# Reshaping a minibinder against a nuclear transport factor 2 family protein

The binder covered a largely helical surface on a nuclear transport factor 2 family protein from Sphingomonadaceae. One side was an alanine-rich stretch with glutamine, threonine and proline along it. The other offered valine, leucine and tryptophan side chains, bordered by a loop carrying lysine and arginine.

Target sequence: MSMHPGTTSAQSNFAEDRLAIVNLFAAYAHFANVGDIDGWANCFTSDATYAVSAPRAPGIPLPIAQVVAAETPQFAAYRRMLDDPDSGERKIYCIVNPYVVTQDASSASIVCELVQLRAQPTGPAPRIQLTGTYSGDLVKRDGEWRIFRWAISTTRQPESVSEVPALWWLNVAASKDGDWRAPAEQA

Starting binder, 69 residues in three helices: NKEVKELVKELKKLTKEFGEEEGLSKEEVKSKVDFIDDIEKEANNPKTKKSQKKAHIDLLKNLIKRLKS

All structures and effects on binding were computed, not measured, with each verdict resting on a model's assessment of the predicted interface. Each step applied one or more swaps to the incumbent, the best design so far, and was compared with it. Swaps always refer to binder residues.

## 1. E22A

In binder helix 1, E22 made a hydrogen bond through its backbone to target R181. Taken alone, the E22A variant was predicted to bind less tightly than the incumbent. A22 had no lasting contact with the target. Alanine retains the same backbone groups, so the glutamate may have helped indirectly, by positioning this segment or complementing the arginine's charge.

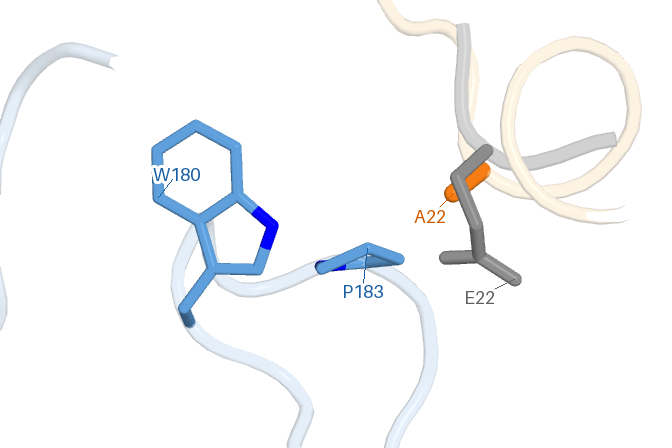
E22A near target W180 and P183, with the old side chain in gray, the new one in orange and target residues in blue. In every panel, a dashed line is a polar contact in that particular model; the description keeps to bonds found in a majority of the models.

## 2. D58Y

D58, in helix 3, rested against target Q66. Carrying D58Y, the binder formed a far weaker predicted interaction than the incumbent. The model could not place it reliably, leaving no new contacts to interpret. A large aromatic ring may have been a poor substitute for a short polar group beside the glutamine.

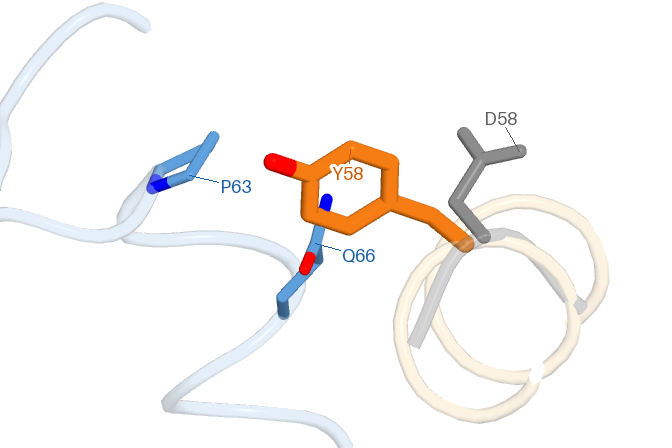
D58Y near target P63 and Q66, with the variant laid onto the earlier design's pose.

## 3. T15V, L24F and D38E

T15 in helix 1 grazed target W169, L24 in the following loop lay against target W180, and D38 in helix 2 met target P73. For T15V, L24F and D38E together, the computed verdict was unfavorable.

F24 reached target R181 as well as W180, and E38 stayed on P73. However, V15 made no persistent contact, and binder K32 came away from target V161. The larger ring might have displaced its neighbors, but no single swap could be blamed.

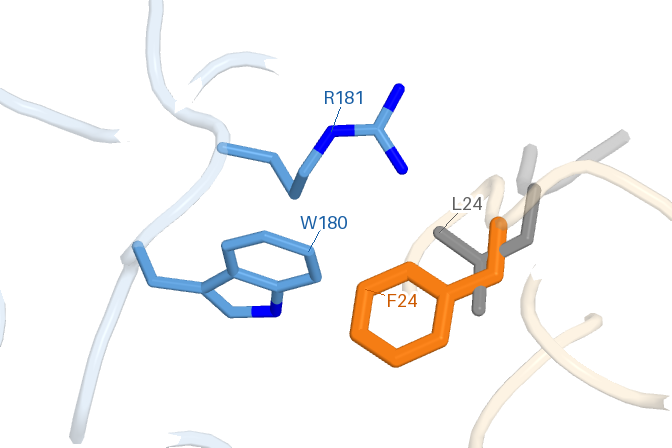
L24F beside target W180 and R181.

## 4. A55I

A55, in helix 3, sat against target A65. A55I appeared to impair predicted binding severely, and no dependable pose emerged. Contact between alanines implies a close approach of the helices, which probably left too little room for branched isoleucine.

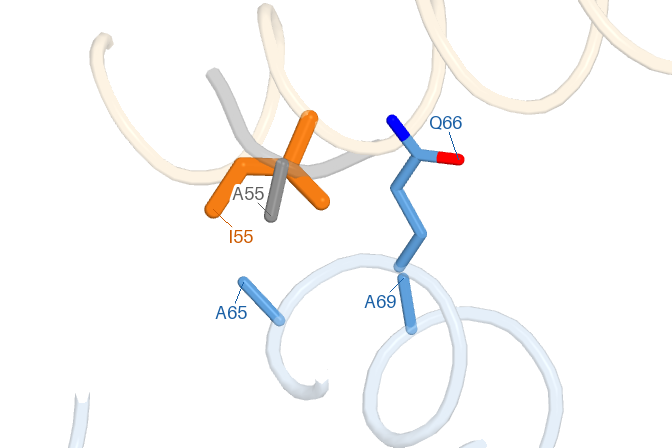
A55I beside target A65, Q66 and A69.

## 5. E22T, D38E and E42Q

Binder E22 had its backbone bond to target R181, while D38 and E42 in helix 2 touched target P73 and T72, respectively. As a result of E22T, D38E and E42Q, predicted affinity was reduced.

T22 lost its hold on the target, Q42 only brushed T72, and E38 remained on P73. The loss at position 22 echoed step 1 and suggested a role for glutamate there, although the other swaps could have contributed.

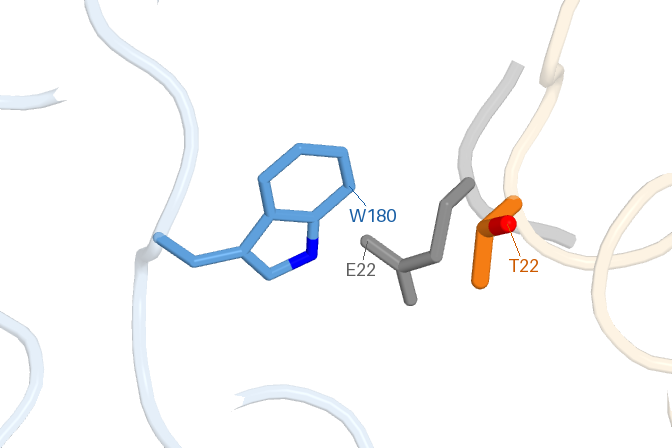
E22T near target W180.

## 6. R66F

Binder R66, late in helix 3, lay against target I60 and A173. R66F was expected to lower affinity sharply, and the variant's placement was uncertain. Despite the nonpolar neighbors, a rigid ring may have fitted poorly where arginine could supply both a flexible hydrocarbon stem and a polar tip.

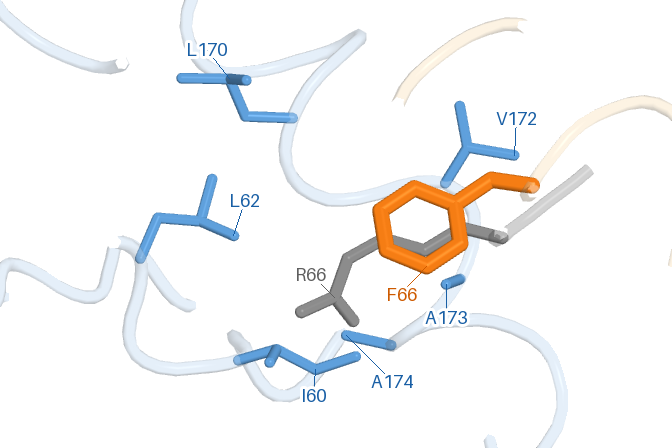
R66F among target I60, L62, L170, V172, A173 and A174.

## 7. H56F

H56, in helix 3, touched target A69. Taken alone, the H56F variant was predicted to bind far more tightly than the incumbent, and it took over that role.

F56 covered both A69 and T72 on the target, and binder I39 gained contact with target P73. Phenylalanine probably suited the methyl groups of alanine and threonine better than histidine, whose ring nitrogens are costly to bury without partners.

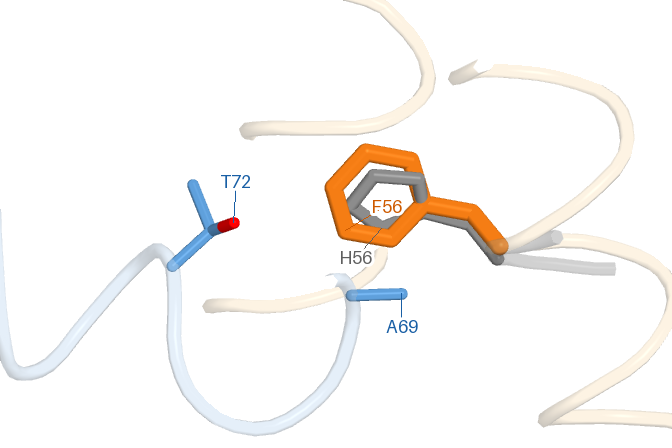
H56F beside target A69 and T72.

## 8. Q52T, D58E and L63I

In helix 3, Q52 had no regular target contact, D58 met target Q66, and L63 met target L170. Carrying Q52T, D58E and L63I, the binder formed a much weaker modelled interaction than the incumbent.

T52 stayed unengaged, E58 remained on Q66, and I63 added target W169 to L170. Binder S31 picked up target V161, but K32 lost its packing and backbone bond there, and E42 left target T72. Changes in helix 3 thus seemed to unsettle helix 2, though the responsible swap was unclear.

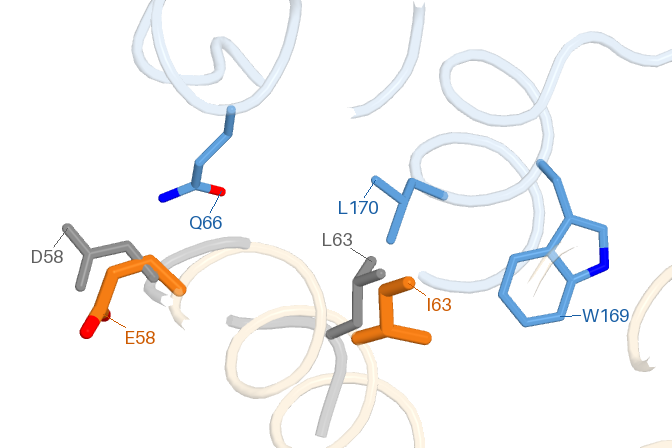
L63I and D58E near target Q66, W169 and L170.

## 9. T15I, E42Y and L67E

In the incumbent, T15 touched target W169, E42 spanned target T72 and P73, and the backbone of L67 in helix 3 bonded to target K176. For T15I, E42Y and L67E, the predicted verdict was unfavorable.

Y42 and E67 preserved their predecessors' contacts, whereas I15 disengaged. Binder F18 also lost target A173, E28 lost a salt bridge to target R181, and K32 lost its bond to the target V161 backbone. These scattered losses may have mattered, but could not be traced to one swap.

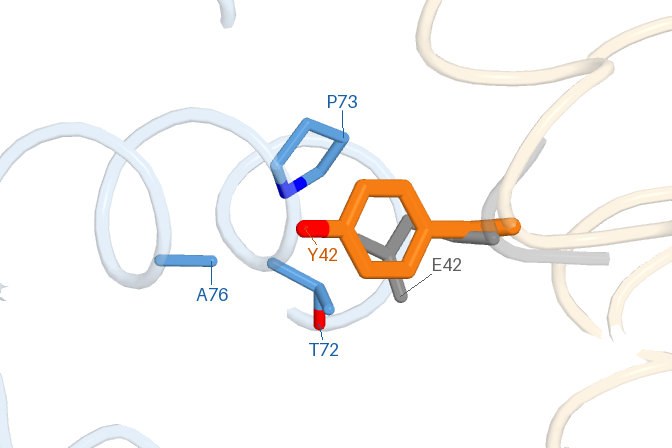
E42Y beside target T72, P73 and A76.

## 10. E21Q, E28M and E42L

E21 in helix 1 was unengaged. In helix 2, E28 leaned on target V161 and paired with target R181, while E42 lay over target T72 and P73. E21Q, E28M and E42L appeared to impair predicted binding greatly, yielding no trustworthy pose. Removing three negative charges, including the partner of R181, was a plausible cause.

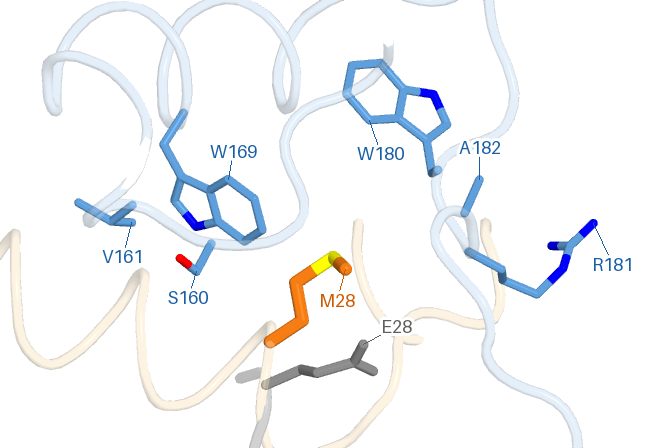
E28M among target S160, V161, W169, W180, R181 and A182.

## 11. E28A

This step changed only binder E28, with its contact to target V161 and salt bridge to R181. As a result of E28A, predicted affinity fell.

A28 no longer held the target, and the binder shifted. Its I39 gained target A70, but L24 left target W180 and K32 lost both packing and hydrogen bonding at V161. The glutamate's reach and charge probably helped anchor this end of the interface.

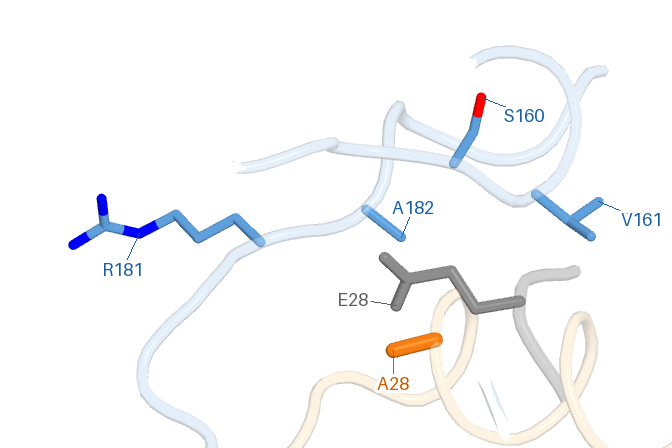
E28A near target S160, V161, R181 and A182.

## 12. F35Y, D58T and L59I

F35 in helix 2 nestled against target A70, A166 and L170. In helix 3, D58 touched target Q66, and L59 covered target Q66, A69 and A70. F35Y, D58T and L59I were expected to lower affinity substantially, and the model settled on no reliable arrangement. Threonine and isoleucine branch close to the backbone and might have distorted the helix 3 fit, but the swaps were not separated.

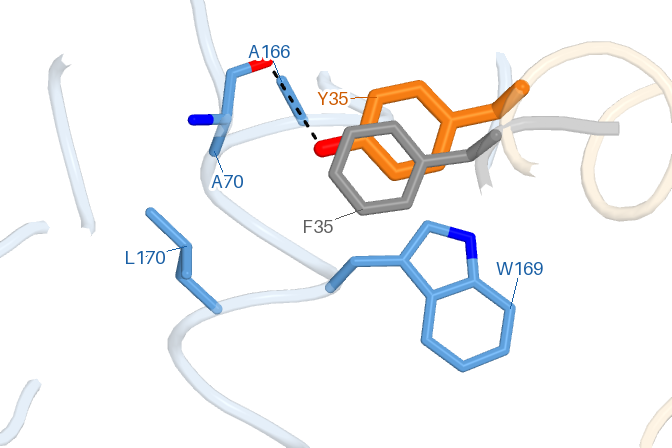
F35Y among target A70, A166, W169 and L170.

## 13. T15V, F35Y and I39L

Binder T15 touched target W169, F35 sat against target A70, A166 and L170, and I39 in helix 2 met target P73. With T15V, F35Y and I39L together, the variant was predicted to bind more tightly than the incumbent and replaced it, retaining F56.

V15 stayed on W169 and L39 on P73. Y35 kept A166 and formed a hydrogen bond to the backbone of A70. That bond may have helped offset the loss of binder F18's contact with target A173 and E28's salt bridge to target R181. The result also showed that V15 and Y35, both present in earlier losing combinations, could be accommodated.

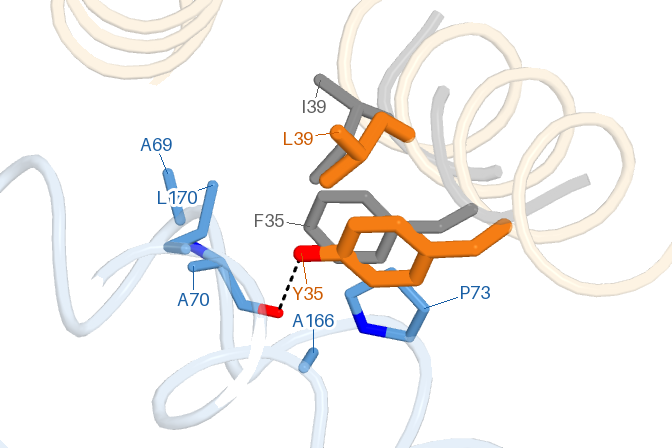
F35Y and I39L near target A69, A70, P73, A166 and L170.

## 14. F18L, Y35Q and A55V

F18 in helix 1 now rested on target W180, Y35 bonded to target A70 and touched A166, and A55 faced target A65. Carrying F18L, Y35Q and A55V, the binder formed a far weaker predicted interaction than the incumbent, without a credible pose. Losing two aromatic rings could have removed useful packing, while valine may have crowded position 55 as isoleucine seemed to in step 4.

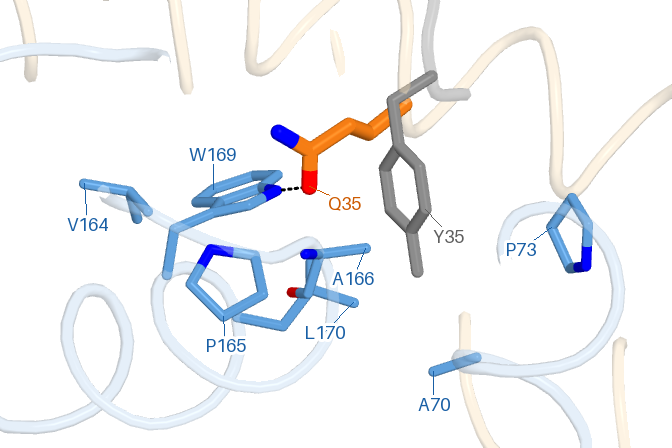
Y35Q among target A70, P73, V164, P165, A166, W169 and L170.

## 15. Y35F

Y35F removed only the hydroxyl from the binder residue that bonded to the target A70 backbone and touched A166. The computed binding verdict was unfavorable.

F35 lay against A70 without the hydrogen bond. Binder L24 also lost target V161, K32 lost a bond to the target V164 backbone, and L59 lost target L170. This isolated swap supported tyrosine's contribution in this background, probably because its hydroxyl helped fix the binder's position.

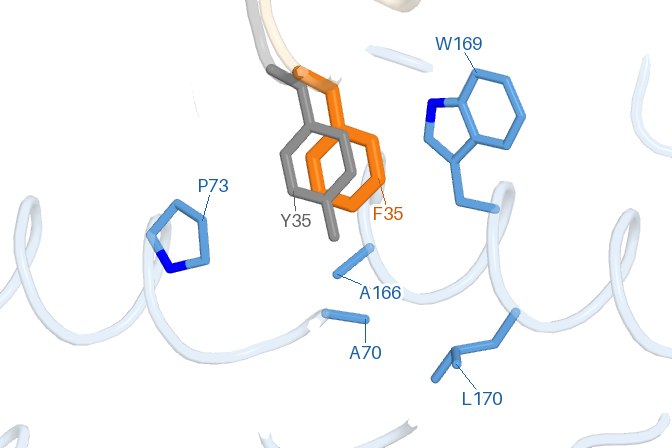
Y35F among target A70, P73, A166, W169 and L170.

## 16. N44D, N62D and R66Q

N44 in helix 2 had no sustained target contact. Binder N62 in helix 3 hydrogen-bonded to target Q66, and binder R66 now lay against target A174 and bonded to its backbone. N44D, N62D and R66Q appeared to impair predicted binding.

D44 remained unengaged, D62 merely skimmed target L62 and Q66, and the new glutamine touched target A173. Binder Y35 gained target W169, but L24 lost target V161 and K32 lost its bonds to the V161 and V164 backbones. The missing hydrogen bonds offered a likely explanation: aspartate lacks asparagine's donor group, and glutamine has less reach than arginine.

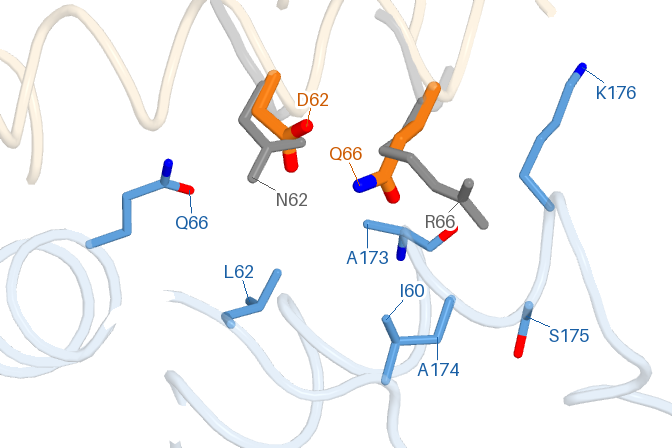
R66Q and N62D near target I60, L62, Q66, A173, A174, S175 and K176.

## 17. Y35F, L39I and F56H

Binder Y35 engaged target A70 and A166, L39 touched target P73, and F56 covered target A69 and T72. As a result of Y35F, L39I and F56H, which restored the starting residues at these positions, predicted affinity dropped steeply.

F35 touched target A70, A166, L167 and L170 but made no hydrogen bond. I39 moved to A70, and H56 retained only A69. Binder F18 and L24 gained target W169 and K32 gained A166, while L59 lost L170. The added packing apparently could not replace the tyrosine's bond and the coverage by F56, consistent with steps 7 and 15.

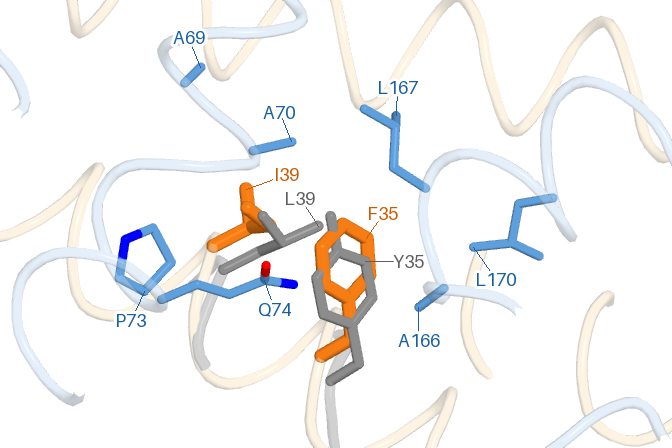
Y35F and L39I near target A69, A70, P73, Q74, A166, L167 and L170.

## What the predictions favor

The best design came from step 13 and carried T15V, F35Y, I39L and H56F. Its interface was confidently modelled, and its predicted binding was far better than that of the starting binder.

Final sequence: NKEVKELVKELKKLVKEFGEEEGLSKEEVKSKVDYIDDLEKEANNPKTKKSQKKAFIDLLKNLIKRLKS

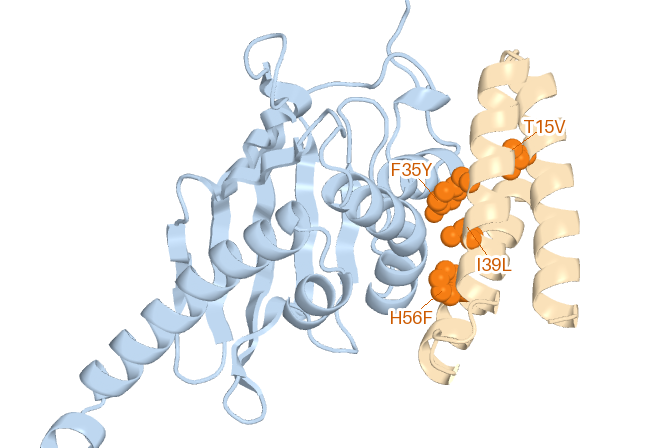
The whole final complex, with the target in pale blue, the binder in pale orange and side chains that differ from the start as orange spheres.

The predictions most clearly favored two aromatic binder residues: phenylalanine at 56 over target A69 and T72, and tyrosine at 35 bonding to the target A70 backbone. Further nonpolar packing came from binder L39 on target P73, L59 and L63 on L170, V15 on W169, and F18 and L24 on W180. The individual benefits of V15 and L39 remained unresolved.

Polar residues held the margins. Binder E28 and K32 bonded to the target backbone at V161, with K32 also reaching V164. Binder N62 bonded to target Q66, and binder R66 to the backbone of target A174. Keeping glutamate was favored over alanine at both 22 and 28.

The predictions argued against bulk at binder position 55, aromatic replacements for D58 or R66, and trading hydrogen bonds for extra packing. They favored a close nonpolar fit over the target's small side chains, held in place by polar groups that reach its backbone.